An arginine on a loop of the target, a predicted transcriptional regulator from Streptomyces, gave this site its most distinctive feature. The binder, an antibody Fv, hydrogen-bonded to its backbone, lay against its side chain and paired with its charge from the framework.

The target sequence: MNARRSRSPGGLEREVIACLAAAGDPRTASEVQAELGDGLAYNTVLTALSRLYVKGVLQRSPRGRAFAYRLAGGGAVDAEAAVTAHRMRMLLEAGKDRTSVLARFVGSLDEETEILLRALLDESERQDKP

The starting binder: VH: QVQLVQSGAEVKKPGSSVKVSCKASGYIFTHYSIHWVRQAPGQGLEWMGEISLEFGKTDYNQRFKGRVTITADESTSTAYMELSSLRSEDTAVYYCARMGDDSGHDSPIWGQGTLVTVSS VL: DIVMTQTPLSLSVTPGQPASISCRSSQSLLTEDGYSDLHWYLQKPGQSPQLLIYEASKRASGVPDRFSGSGSGTDFTLKISRVEAEDVGVYYCMQSLEDPYTFGQGTKLEIK

Predicted starting complex, target first:
Amino acid sequence: MNARRSRSPGGLEREVIACLAAAGDPRTASEVQAELGDGLAYNTVLTALSRLYVKGVLQRSPRGRAFAYRLAGGGAVDAEAAVTAHRMRMLLEAGKDRTSVLARFVGSLDEETEILLRALLDESERQDKP
Amino acid sequence: QVQLVQSGAEVKKPGSSVKVSCKASGYIFTHYSIHWVRQAPGQGLEWMGEISLEFGKTDYNQRFKGRVTITADESTSTAYMELSSLRSEDTAVYYCARMGDDSGHDSPIWGQGTLVTVSS
Amino acid sequence: DIVMTQTPLSLSVTPGQPASISCRSSQSLLTEDGYSDLHWYLQKPGQSPQLLIYEASKRASGVPDRFSGSGSGTDFTLKISRVEAEDVGVYYCMQSLEDPYTFGQGTKLEIK
Repeated sequence: MNARRSRSPGGLEREVIACLAAAGDPRTASEVQAELGDGLAYNTVLTALSRLYVKGVLQRSPRGRAFAYRLAGGGAVDAEAAVTAHRMRMLLEAGKDRTSVLARFVGSLDEETEILLRALLDESERQDKP
Repeated sequence: QVQLVQSGAEVKKPGSSVKVSCKASGYIFTHYSIHWVRQAPGQGLEWMGEISLEFGKTDYNQRFKGRVTITADESTSTAYMELSSLRSEDTAVYYCARMGDDSGHDSPIWGQGTLVTVSS
Repeated sequence: DIVMTQTPLSLSVTPGQPASISCRSSQSLLTEDGYSDLHWYLQKPGQSPQLLIYEASKRASGVPDRFSGSGSGTDFTLKISRVEAEDVGVYYCMQSLEDPYTFGQGTKLEIK
């Protein structure tokens, strides 16, 4: 009997992305549930797929009795970046003092990341100028 | 437009059974779950169970302890809820709902409700 | 079962004034992916329930922006910035984290 690895904290969406990336073709919620294995309820997997679809990380199409899901594009690495960005936004929205949280986050960045963030913000501002 | 249309009101004796129907239209029936929720007169909402239609998986509120059976007929796009061994406390409005997966694109839809009256 | 507790159970509001309804769960509704599986429904007189807010803070399609939801973990709030006559009914919070799904007792909103 093989011991089964428990799911990583905060990682169901990552596991779903990895499953779909490895499959290479669209999969239904029941197929993803079967691949991910023990302890996952069908509705839990379906909810994760639906949330990833709404975020634009996945596409879906009808396949017989169900929707089948696939990565929308960019592969697993790009999909995981999109999920991480969404979680960061949710954490920021849940806090009471957005300014203080952002100040501490920015203050904790290493120099390379700070330079990158500055560049990304400058590019975003140029695109927003009337 | 997406609709769930339920069967009409019923009056039942204690100890009998009732089977409420819920006909879906305007979407692909097997792509979504159907939930059943009841509301006794003047009371709040109580979830009874669901059927996940891809392969007919049912989940029940254990409070009903095997008295509830949820089924579906794909050929008619109709879900059913059967409640057995009826008691006067089972007098309620029974709703079917496509509650959705909370994705935002597939708004939940509720049936109009079915009054079941259990009187001795 | 996860117990959902609403306060107040009844609320009488002058039109145009704000309203606030609290919902507390007996355990955290936060999923491992960071979602809150807490939803708000309105049941208008003689009608079926309708979804107002899903995942604690997201407005359902067609819901006016005077409705807002907030909170995480075990404590959640529904706010109506300006109550209108059409807002009369019973408000329910519901959790979908685990079976059985459970509702709060309901909060009846009336216009005074």

All structures and binding effects described here were computed, and none was measured. Binder residues carry HC or LC for the heavy or light chain, unmarked residues belong to the target, and numbering is sequential along each chain. Each variant was compared with the reference, the best design up to that point.

The HC Glu54Asn variant was predicted to leave the binder about as able to bind, so the reference stood. In CDR-H2, the glutamate had hydrogen-bonded to Ser30 and Tyr42 and, through its backbone, to the loop arginine, Arg65. Asparagine kept only the Tyr42 bond but still rested against Tyr42 and Ala66, suggesting that negative charge was dispensable here.

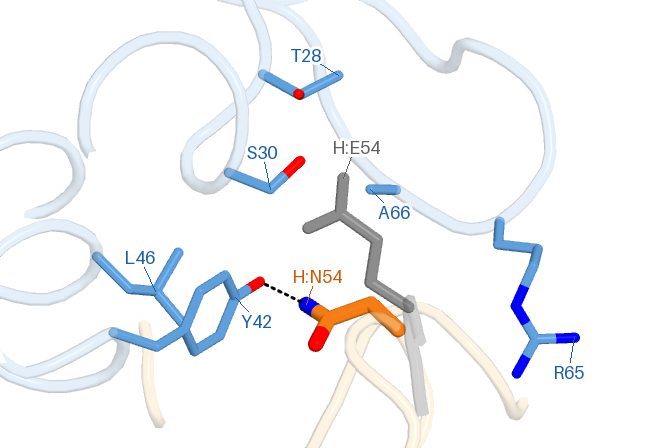
HC Glu54Asn, with the old side chain in gray, the new one in orange and target residues including Ser30, Tyr42 and Arg65 in blue. Dashes in these pictures mark polar contacts in a single prediction; the text follows the consensus of the predictions, so the two can differ.

Here is what LC Glu32Trp did: it lowered predicted affinity sharply. This CDR-L1 glutamate had formed a salt bridge with Arg7 and hydrogen bonds to the backbone of Gly10 and Leu12. The variant could not be placed reliably on the target. Lost charge pairing and the bulk of the indole were both plausible causes.

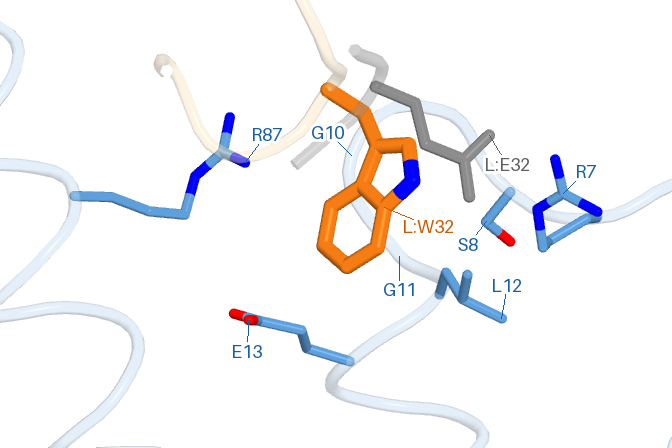
LC Glu32Trp, laid onto the reference pose, near Arg7, Gly10 and Leu12.

With LC Thr31Ser in place, modelled binding fell. The threonine, also in CDR-L1, had only grazed Arg51, and the variant's binding geometry was uncertain. The missing methyl group may have helped shape the loop, but the contacts did not explain the decline.

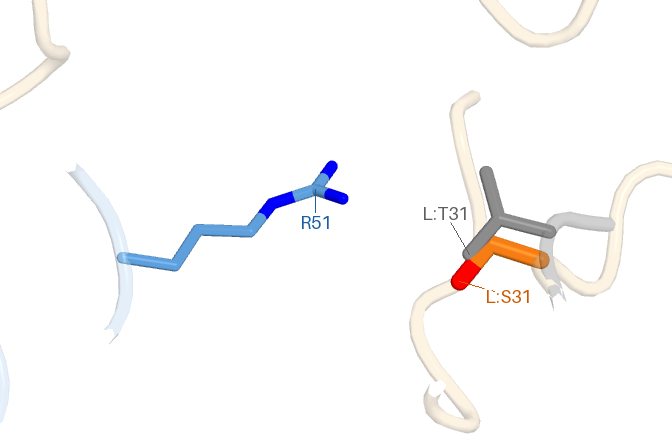
LC Thr31Ser beside the target's Arg51.

The LC Asp37Gly variant was expected to be far less able to bind. The CDR-L1 aspartate had made a salt bridge with Arg51, on a target helix, and no dependable structure emerged without it. Glycine removed the carboxylate and may also have loosened the loop.

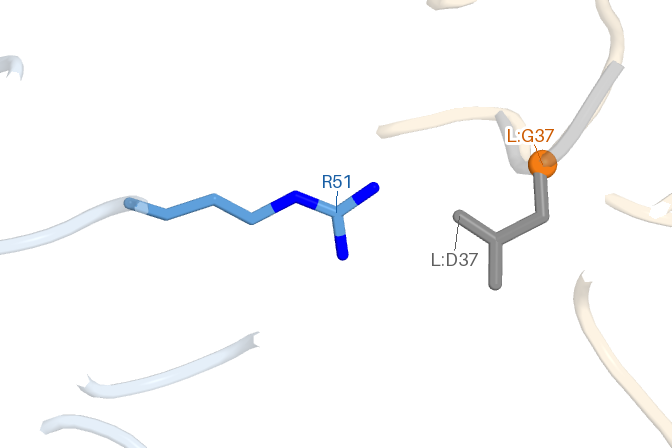
LC Asp37Gly, superimposed on the reference pose, with Arg51.

As for HC Asp101Pro, it raised computed affinity, and this variant became the reference. In CDR-H3, aspartate had lain against Ser50, whereas proline met Leu46. Elsewhere, LC Asp33 gained a salt bridge with Arg87, and HC Ser52 lost its hydrogen bond to Asn43. A nonpolar ring probably suited the leucine's surroundings better than a charge did, and it may have stiffened the loop.

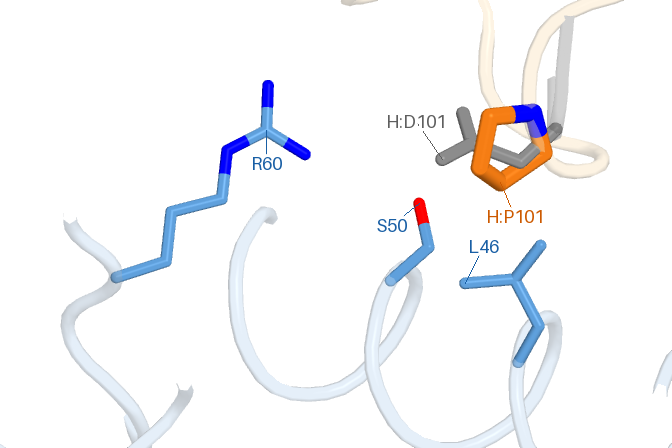
HC Asp101Pro with Leu46, Ser50 and Arg60.

With HC His31Asn added to this new reference, predicted binding dropped. The CDR-H1 histidine had nestled among Pro62, Arg65, Ala66 and Phe67, hydrogen-bonding to the backbone of Gly64 and Ala66. Asparagine retained only the packing against Ala66 and Phe67, so a small polar group was apparently no substitute for the ring.

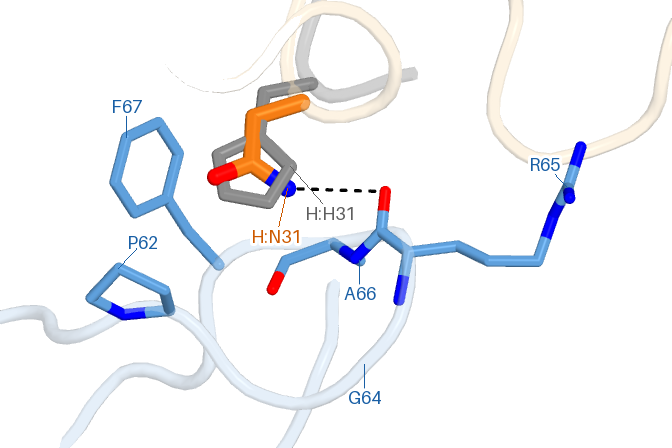
HC His31Asn with Pro62, Gly64, Arg65, Ala66 and Phe67.

The HC His31Ile variant was modelled as less able to bind. Isoleucine touched Ala66 and Phe67 and made a main-chain hydrogen bond with Arg65, but lacked the histidine's bonds to Gly64 and Ala66. HC Ile28 reached Pro62 and the HC Pro101 backbone bonded to Thr47, while the light chain lost its Arg87 salt bridge and Met90 contact. Both replacements suggested that histidine's value lay in combining a flat ring with hydrogen bonding.

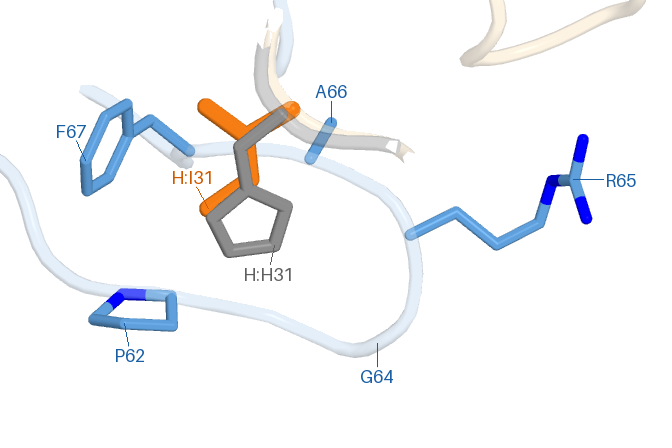
HC His31Ile with Pro62, Gly64, Arg65, Ala66 and Phe67.

The effect of LC Tyr35Asp was a large loss of predicted affinity. This CDR-L1 tyrosine had hydrogen-bonded to Glu13 and Lys55 while pressing against Glu13, Arg51, His86 and Met90. The variant's placement was unresolved, but aspartate was probably too short to fill that space, and Glu13 may have repelled it.

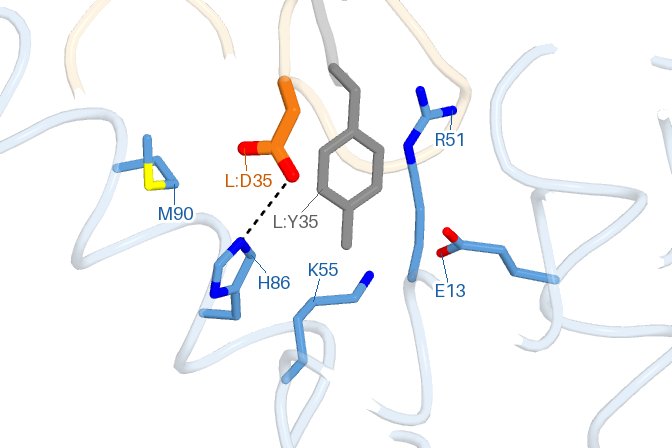
LC Tyr35Asp among Glu13, Arg51, Lys55, His86 and Met90.

With HC Glu54Met in place, computed binding declined. In the reference, glutamate bonded to Tyr42 and, by its backbone, to Arg65, while methionine gave no trustworthy pose. Since asparagine had been tolerated, the likely deficit was a polar group to meet the Tyr42 hydroxyl.

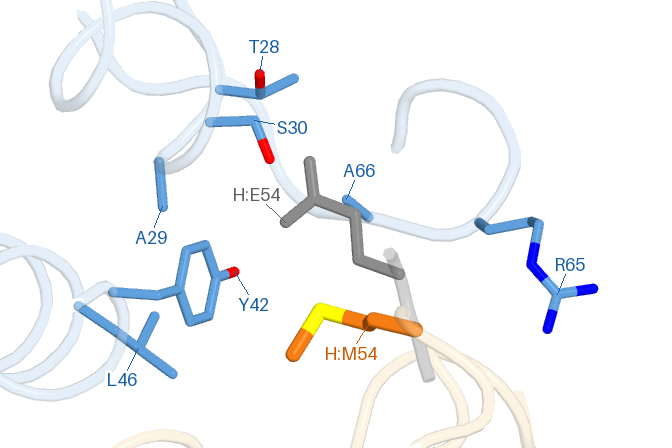
HC Glu54Met near Ser30, Tyr42, Arg65 and Ala66.

The HC Ser103Pro variant was predicted to bind about as well as the reference and was not carried forward. The CDR-H3 serine had merely brushed Val54. Proline made no lasting target contact, though its neighbour HC Asp102 now met Val54. The position seemed to contribute little directly.

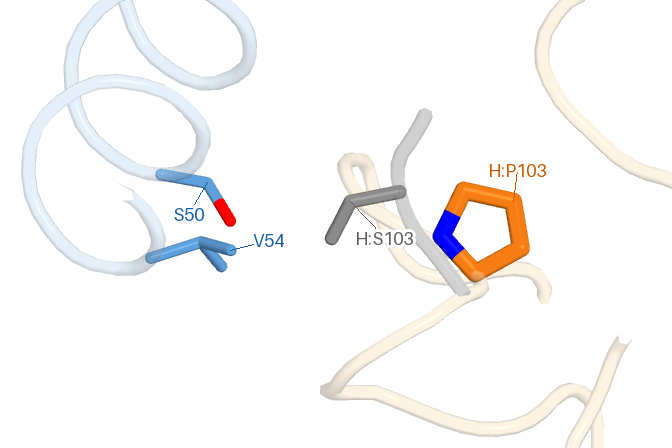
HC Ser103Pro with Ser50 and Val54.

Here is what HC Glu54Arg did: it cut expected affinity steeply. The glutamate had fitted against Tyr42 and Ala66, but the arginine variant had no well-defined position on the target. Arginine can hydrogen-bond, so its length, or a positive charge near Arg65, was the likelier problem.

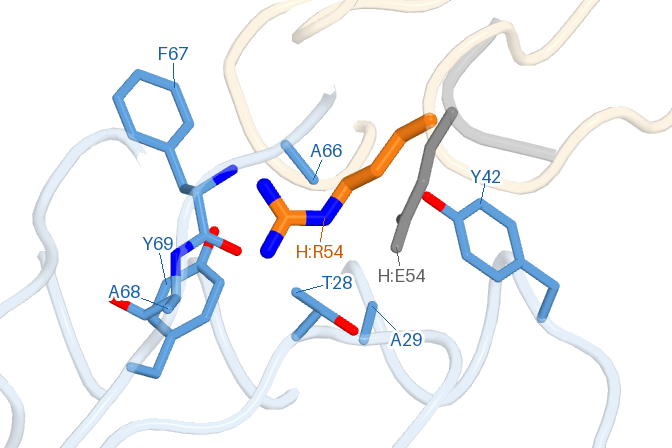
HC Glu54Arg, overlaid on the reference pose, near Tyr42, Ala66 and Phe67.

With LC Glu32Gly in place, modelled binding fell. The Arg7 salt bridge gave way to a main-chain hydrogen bond with Gly10. HC Ser52 regained its bond to Asn43, but LC Asp33 lost its salt bridge with Arg87 and LC Tyr35 its contact with Met90. Glycine and tryptophan had both removed the negative charge, which pointed to the Arg7 pairing as useful.

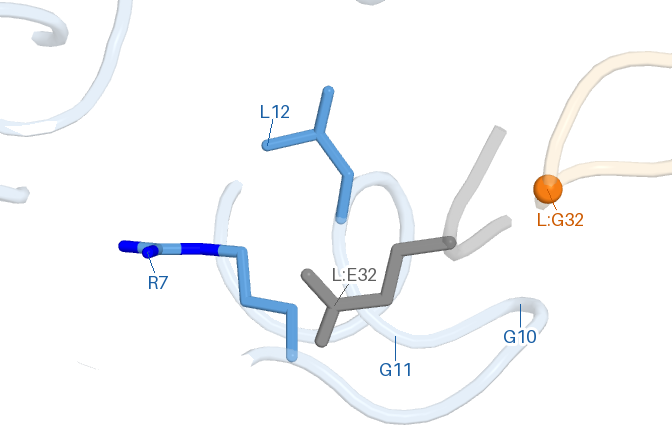
LC Glu32Gly with Arg7, Gly10, Gly11 and Leu12.

The HC Phe55Gln variant was predicted to be better able to bind and became the reference. The CDR-H2 phenylalanine had simply leaned on Ser30. Glutamine hydrogen-bonded to Ser30 and Gln33 and lay against Tyr42, while the LC Glu32 backbone gained a bond to Arg87. The amide probably satisfied polar groups that a phenyl ring could only cover.

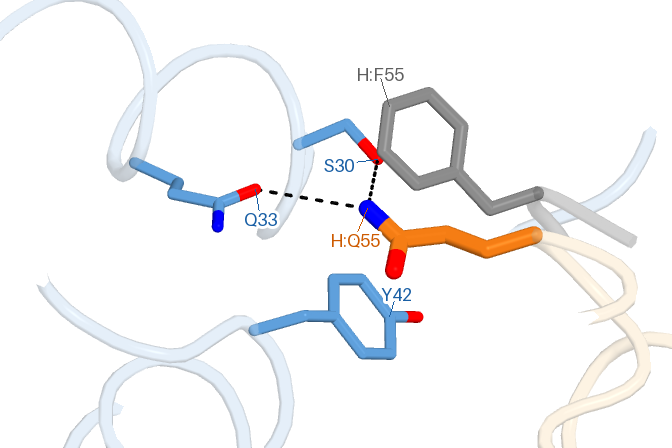
HC Phe55Gln with Ser30, Gln33 and Tyr42.

As for HC Ser52Ile, it raised computed affinity and was kept. Serine and isoleucine both sat against Tyr42 from CDR-H2, so the contacts alone did not explain the gain. The larger, nonpolar side chain may have covered the aromatic ring more fully, at little cost because the serine's bond to Asn43 was already absent.

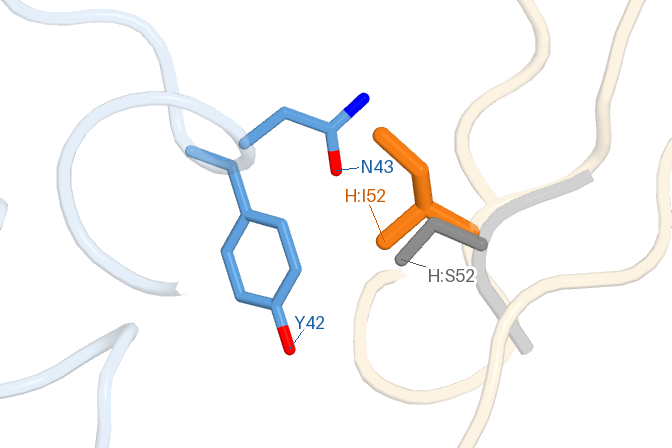
HC Ser52Ile with Tyr42 and Asn43.

The best design overall combined HC Asp101Pro, HC Phe55Gln and HC Ser52Ile. It had a confidently modelled interface and was predicted to bind far better than the starting binder.

Its sequence: VH: QVQLVQSGAEVKKPGSSVKVSCKASGYIFTHYSIHWVRQAPGQGLEWMGEIILEQGKTDYNQRFKGRVTITADESTSTAYMELSSLRSEDTAVYYCARMGPDSGHDSPIWGQGTLVTVSS VL: DIVMTQTPLSLSVTPGQPASISCRSSQSLLTEDGYSDLHWYLQKPGQSPQLLIYEASKRASGVPDRFSGSGSGTDFTLKISRVEAEDVGVYYCMQSLEDPYTFGQGTKLEIK

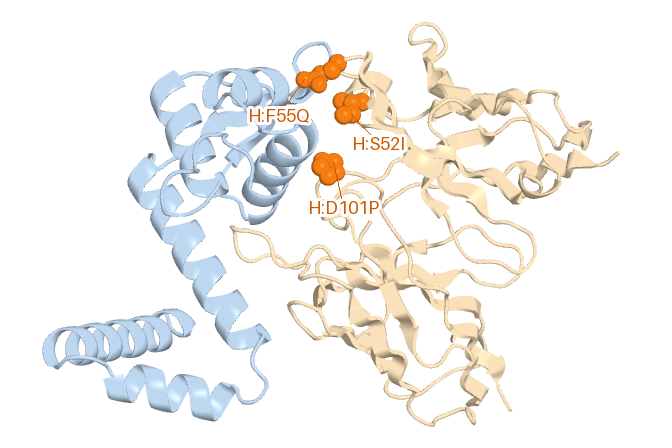
The whole final complex, with the target in pale blue, the binder in pale orange and the HC Ile52, HC Gln55 and HC Pro101 side chains as orange spheres.

Against this target, the predictions favored a mixed surface around Tyr42: nonpolar bulk at HC 52, a modestly sized hydrogen-bonding group such as glutamate or asparagine at HC 54, and an amide at HC 55 to reach Ser30 and Gln33. They also favored proline at HC 101 beside Leu46, and histidine at HC 31 against the stretch from Pro62 to Phe67. On the light chain, they preferred tyrosine at LC 35 to bridge Glu13 and Lys55, with acidic side chains at LC 32 and LC 37 facing Arg7 and Arg51. They disfavored removing those acids, giving up the rings at HC 31 and LC 35, trimming LC Thr31 to serine, and placing a long nonpolar or positive side chain at HC 54.